# Nanobody substitutions against a DUF6922 domain-containing protein

Target, a DUF6922 domain-containing protein from Mucilaginibacter: MDKPILSKQAFWDVDMDSIDYEKNALFVMESVINSGSLEDFRSIKRFYGDKKIAKTIINTKELGPKEVNFCCHVFKLKLQDFIYPIKKHSPALSADYYGA
Starting nanobody: QVQLQESGGGLVQPGGSLRLSCAASGSISMIFAMGWYRQDPGKGRELVALIIFNGRTEYAGSVKGRFTISRDNAKNTVYLEMSSLKPEDTAVYYCNAERLVFDDDGENFWGQGTQVTVSS

Residues are numbered sequentially along each chain, not by an antibody scheme. The binding labels here come from scoring interfaces in predicted structures, so poses and outcomes alike are computed, not measured.

The site is a mostly helical surface with a greasy center: target L38, F41, F70 and V74. Charged residues surround it, including R42, D50, E67 and K76, and a loop at G36 and S37 lies alongside. In the starting design, CDR1 places M30 and F32 on the greasy part. CDR2 brings F53 to E67 and F70, while N54 and R56 reach backbone near the loop. In CDR3, E98 pairs with R42, L100 sits on F41, F70 and V74, and F102 covers D50, F75 and K76.

## 1. F32→N / F53→L

This mutant is a poorer predicted binder than the starting design, which remains the incumbent. F32 (CDR1) sits against target L38, F41 and F70, and F53 (CDR2) against E67 and F70. With N32 and L53, the model finds no reliable placement on the target. Polar asparagine is probably a poor match for that greasy patch, though the two substitutions are not separated.

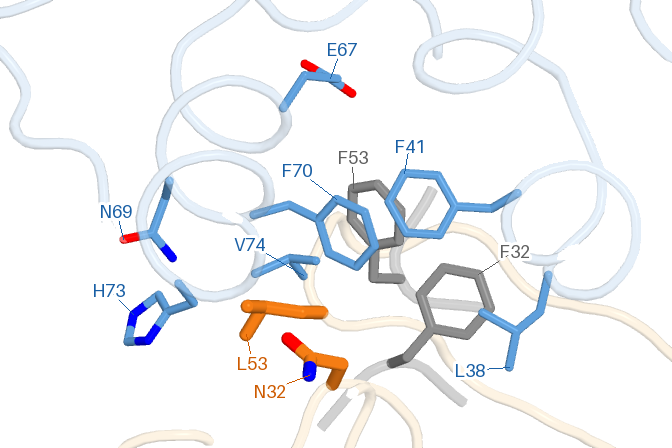
F32→N and F53→L in close-up, old side chains gray and new ones orange, with target L38, F41, E67, N69, F70, H73 and V74 in blue. Here and below, any dashes link polar atoms that lie close in one sampled model; the text counts only contacts that most of the models share.

## 2. L50→F / V101→H / F102→Q

Predicted binding is much weaker for this triple mutant, and the incumbent stays. L50 and V101 have only marginal contact, near L38 and near K45 and D50. F102 (CDR3) does more, lying on D50, F75 and K76. The mutant has no dependable pose. Losing the ring at 102 may matter most, but that is an inference from three joint changes.

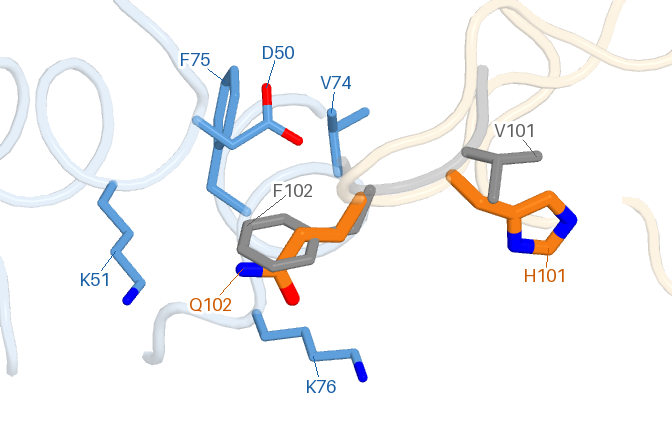
V101→H and F102→Q in close-up, with target D50, K51, V74, F75 and K76.

## 3. E98→M

This single substitution in CDR3 is computed to be favorable, and M98 is carried forward. E98 forms a salt bridge with target R42; M98 gives that up and rests on L38 instead. Nearby, L50 also reaches L38, and F53 adds F41 and K66. A plausible reading is that a greasy side chain suits L38 better than a charged one does.

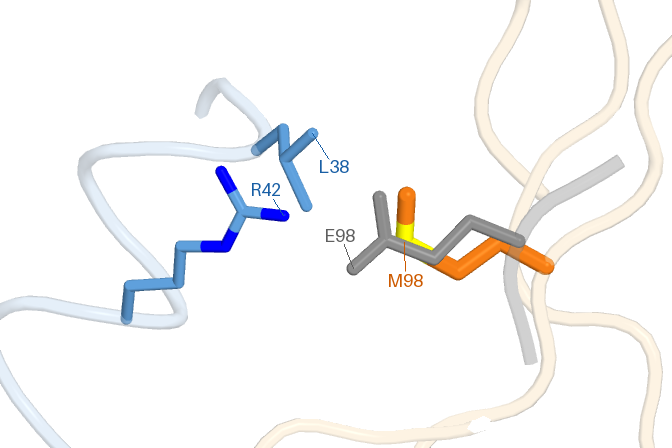
E98→M in close-up, with target L38 and R42.

## 4. F32→M / F53→L

With M98 in place, this pair is expected to hurt badly, so the incumbent is unchanged. F32 covers L38 and F41. F53 covers F41, K66, E67 and F70, and its backbone hydrogen-bonds to K66. No trustworthy pose survives with M32 and L53. Both replacements are greasy, so hydrophobicity alone is apparently not enough; the missing aromatic rings may be the reason.

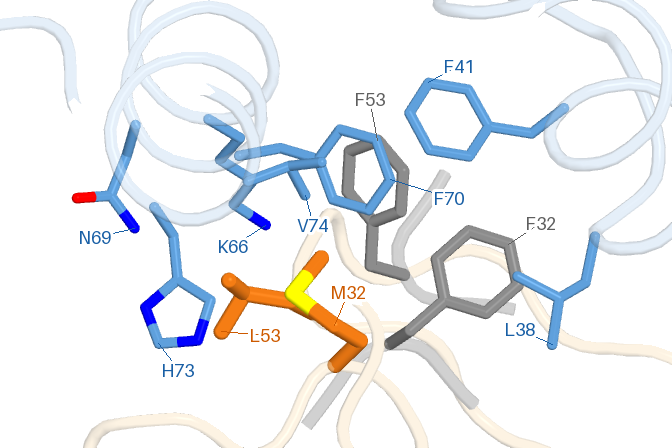
F32→M and F53→L in close-up, with target L38, F41, K66, N69, F70, H73 and V74.

## 5. F53→M

Predicted affinity is lower for this mutant, and F53 stays. Here position 53 is tested alone. M53 keeps F70 but loses F41, K66 and E67, along with the backbone hydrogen bond to K66. N54 next door also loses its side-chain bond to the backbone of I33. Methionine is greasy but not aromatic, which probably makes it a weaker cover for this mixed surface.

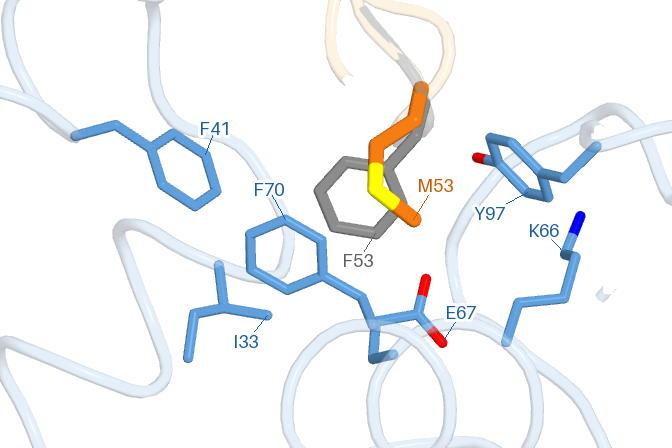
F53→M in close-up, with target I33, F41, K66, E67, F70 and Y97.

## 6. N54→G / E58→K

The model rates this CDR2 double mutant a far poorer predicted binder, and the incumbent holds. The N54 side chain hydrogen-bonds to the backbone of target I33 and G36 and touches N34 and S35. The E58 side chain bonds to the backbone of L38 and lies on S37. The mutant has no convincing pose. Glycine has no side chain with which to make N54's bonds, a likely part of the loss, although E58→K reverses a charge at the same time.

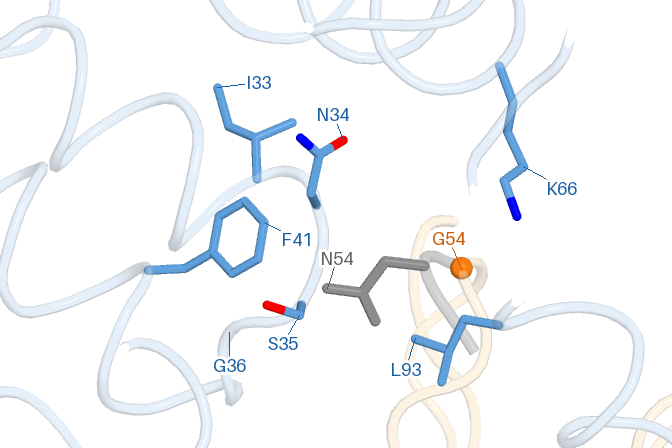
N54→G in close-up, the mutant laid onto the earlier design's pose, with target I33, N34, S35, G36, F41, K66 and L93.

## 7. S29→V / D105→E

Predicted binding is stronger for this pair, and both V29 and E105 are carried forward. S29 (CDR1) only grazes target H73, whereas V29 settles against it. Position 105 (CDR3) has no steady target contact before or after. The greasier valine may therefore account for the gain, but the pair was not split.

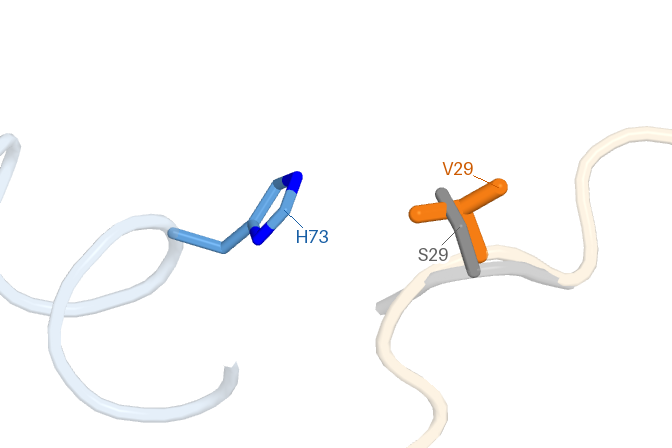
S29→V in close-up, with target H73.

## 8. V29→Y / F32→Y

This CDR1 pair is computed to be strongly unfavorable, and V29 and F32 remain. In the incumbent, V29 lies on H73 and F32 on L38, F41 and F70. The mutant cannot be placed with confidence. Tyrosine is larger than either residue it replaces, so crowding is possible, but with no usable pose the contacts cannot confirm it.

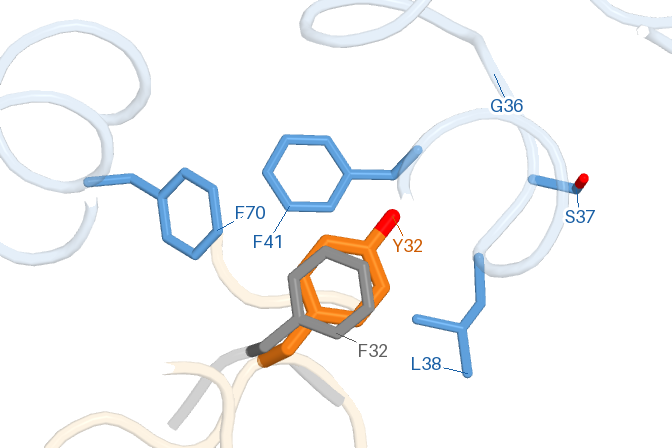
F32→Y in close-up, with target G36, S37, L38, F41 and F70.

## 9. F102→W

Tryptophan here is expected to hurt, and F102 is kept. W102 still covers D50, K51, F75 and K76, trading V74 for A54. E105 even gains a salt bridge with R46. The listed contacts therefore do not explain the loss; the larger ring may simply fit less well.

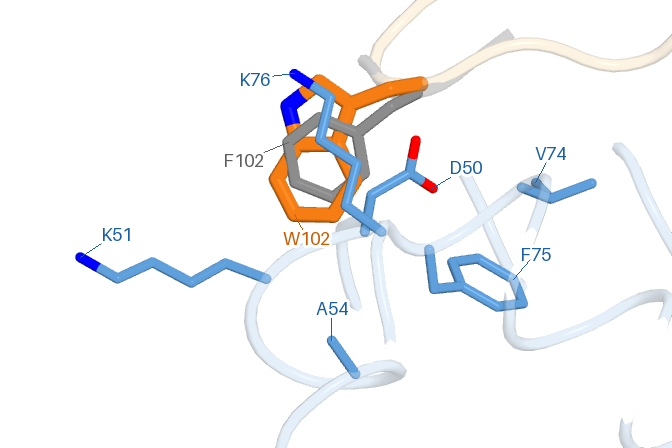
F102→W in close-up, with target D50, K51, A54, V74, F75 and K76.

## 10. M30→G / F32→W / M98→F

Predicted affinity is much higher for this triple mutant, which becomes the incumbent with G30, W32 and F98. M30 had lain on F70 and H73; G30 merely skims that area. W32 keeps L38, F41 and F70 and adds S37, while F98 keeps L38 and adds R42.

The pose also shifts. F53 reaches I33, and the N54 side chain bonds to the backbone of N34 and to E67. In exchange, L50 and I52 lose their contacts with L38, and I52 also leaves S37. Broader aromatic cover over the greasy center is a reasonable explanation, but no single substitution can take the credit.

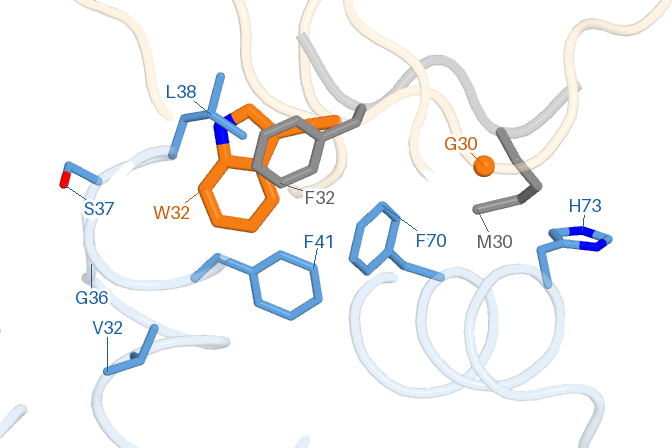
M30→G and F32→W in close-up, with target V32, G36, S37, L38, F41, F70 and H73.

## 11. D104→G

This CDR3 mutant is a poorer predicted binder, so D104 stays. The D104 backbone hydrogen-bonds to target K45. G104 loses that bond and only hovers near K45 and D50, though L100 gains F70. Because the lost bond belongs to the backbone, the likeliest reason is that flexible glycine holds the loop less firmly.

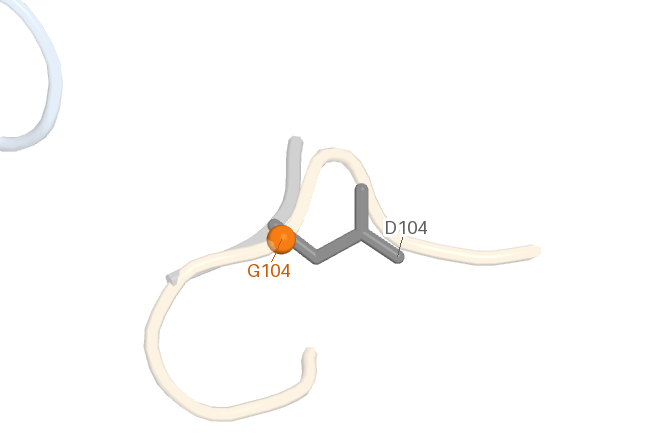
D104→G in close-up, with no target residue close enough to be drawn.

## 12. F102→Y / D103→E

The pair is computed to be neutral, and the incumbent keeps F102 and D103. Y102 retains D50, F75 and K76 and adds a backbone-to-backbone hydrogen bond with V74. E103 keeps the backbone bond to D50 and also touches that residue, despite their like charges. Both substitutions are conservative, one preserving the ring and the other the charge, which fits the lack of change.

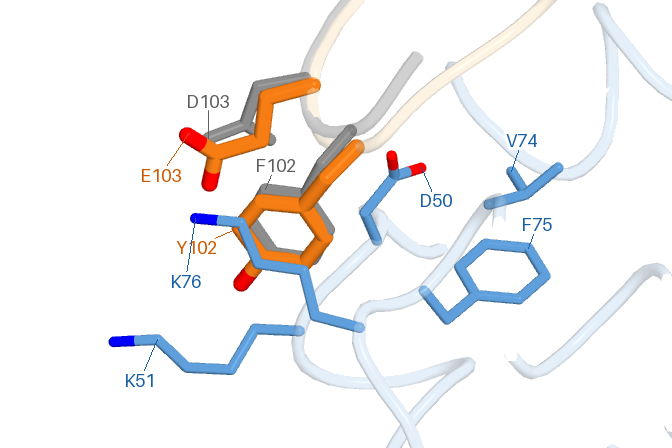
F102→Y and D103→E in close-up, with target D50, K51, V74, F75 and K76.

## 13. V29→L / G30→I / F102→H

Predicted binding is far weaker for this mutant, and none of its substitutions is kept. CDR1 looks fine on contacts: L29 still meets H73, and I30 lies on H73 and V74. In CDR3, H102 leaves D50 and F75 and just brushes K76. The backbone bonds from V101 to K45 and from D103 to D50 also vanish, and L100 swaps K45 for F70. The smaller, more polar ring of histidine may be a poor anchor, though three changes are mixed.

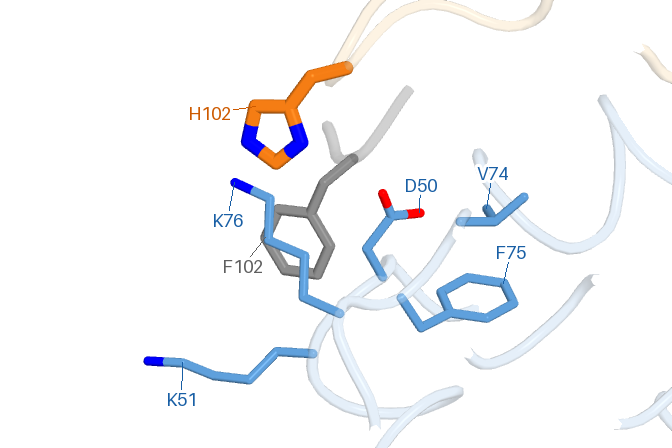
F102→H in close-up, with target D50, K51, V74, F75 and K76.

## 14. V101→K / F102→N

This CDR3 pair is expected to hurt severely, leaving the incumbent as it was. The V101 backbone bond to K45 is lost, and K101 makes only loose contact there. N102 has slight contact with K45, D50, V74 and K76 in place of F102's firm cover. Backbone bonds from D103 to D50 and from E105 to R42 go too, while L100 again exchanges K45 for F70. Bringing lysine up to a target lysine is plausibly unfavorable, but the loss of the ring is just as much a suspect.

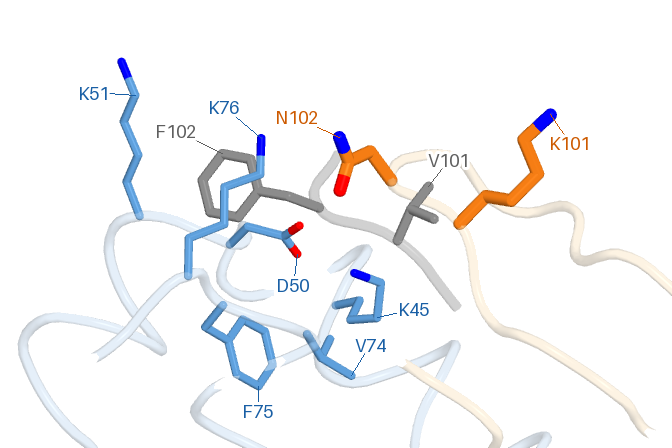
V101→K and F102→N in close-up, with target K45, D50, K51, V74, F75 and K76.

## 15. N54→V / D104→N

The model makes this a much poorer predicted binder, and N54 and D104 remain. The N54 side chain bonds to the backbone of N34 and to E67; the D104 backbone bonds to K45. No pose can be relied on for the mutant. Valine's side chain cannot hydrogen-bond, a likely contributor, but D104→N is not ruled out.

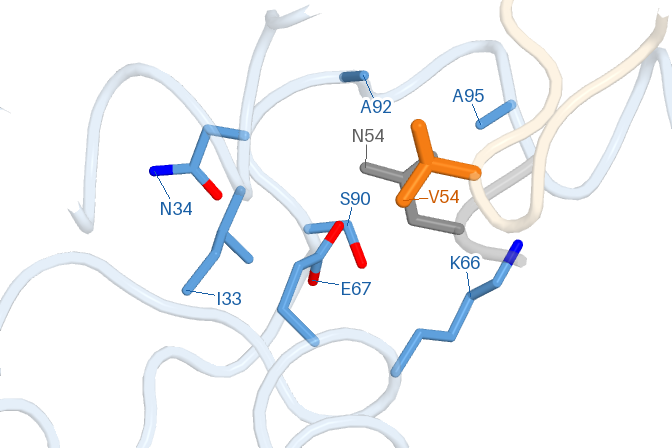
N54→V in close-up, with target I33, N34, K66, E67, S90, A92 and A95.

## 16. V29→L / F53→L / F102→H

Predicted affinity is far lower for this triple mutant, and the incumbent is untouched. V29 covers H73, F53 covers I33, K66, E67 and F70, and F102 covers D50, F75 and K76. The mutant yields no reliable placement. Two phenylalanines are lost at once, which may be the cause, but the share of each is unknown.

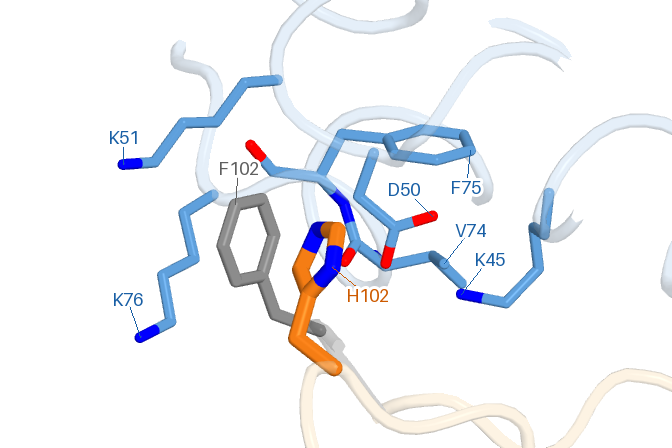
F102→H in close-up, the mutant laid onto the earlier design's pose, with target K45, D50, K51, V74, F75 and K76.

## 17. G30→T / W32→I / F53→Y

This mutant is computed to be highly unfavorable, so G30, W32 and F53 stay. T30 gains H73 and V74. I32 keeps L38, F41 and F70 but loses S37. The Y53 side chain bonds to the backbone of I33 and reaches F41, yet gives up E67.

The pose shifts again: I52 regains L38, the N54 side chain trades N34 and E67 for the backbone of G36, and R56 trades the backbone of N34 for Q9. With gains and losses so mixed, the contacts do not settle the matter; losing tryptophan's broad ring is one possible reason.

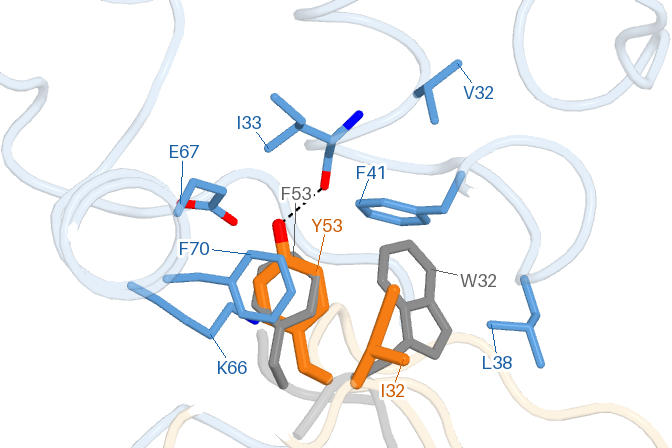
W32→I and F53→Y in close-up, with target V32, I33, L38, F41, K66, E67 and F70.

## The overall best

The best predicted binder is the incumbent from mutant 10, carrying V29, G30, W32, F98 and E105. Its predicted affinity is much higher than the starting design's.

Final nanobody: QVQLQESGGGLVQPGGSLRLSCAASGSIVGIWAMGWYRQDPGKGRELVALIIFNGRTEYAGSVKGRFTISRDNAKNTVYLEMSSLKPEDTAVYYCNAFRLVFDDEGENFWGQGTQVTVSS

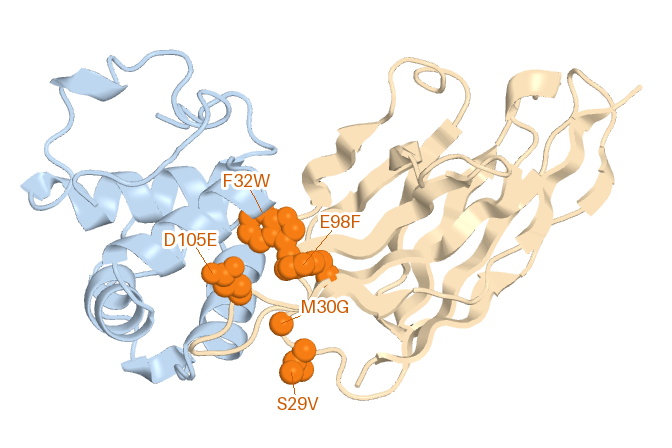
The whole final complex, target pale blue and nanobody pale orange, with side chains that differ from the start as orange spheres.

## What this target wants from a binder

The predictions favor aromatic cover of the greasy center. W32 spans target S37, L38, F41 and F70, and N, M, Y and I all appear in losing combinations at that position. F53 is the better-supported case, since methionine alone hurts there; leucine and tyrosine lose only in company. At 98, replacing glutamate with a greasy residue helps by itself, and phenylalanine belongs to the best combination.

Position 102 calls for a ring of the right size over D50, F75 and K76. Tryptophan alone hurts, tyrosine is neutral alongside D103→E, and Q, H and N occur only in mutants that fare much worse.

N54 suits the site as a small polar side chain that can bond to exposed backbone and to E67; glycine and valine both fail, each with a partner change. R56, never varied, makes similar side-chain bonds to the backbone of I33 through G36. Acidic E105 faces R42 and R46, a sensible charge match, while the backbone around 101 to 104 bonds to K45 and D50. Glycine at 104 is best avoided.

At the edge, V29 suits H73, and G30 is part of the best combination, though neither is proven alone. Overall, the predictions favor broad rings in the center, polar side chains at exposed backbone and a steady CDR3 loop, and they disfavor polar or non-aromatic replacements for the key rings.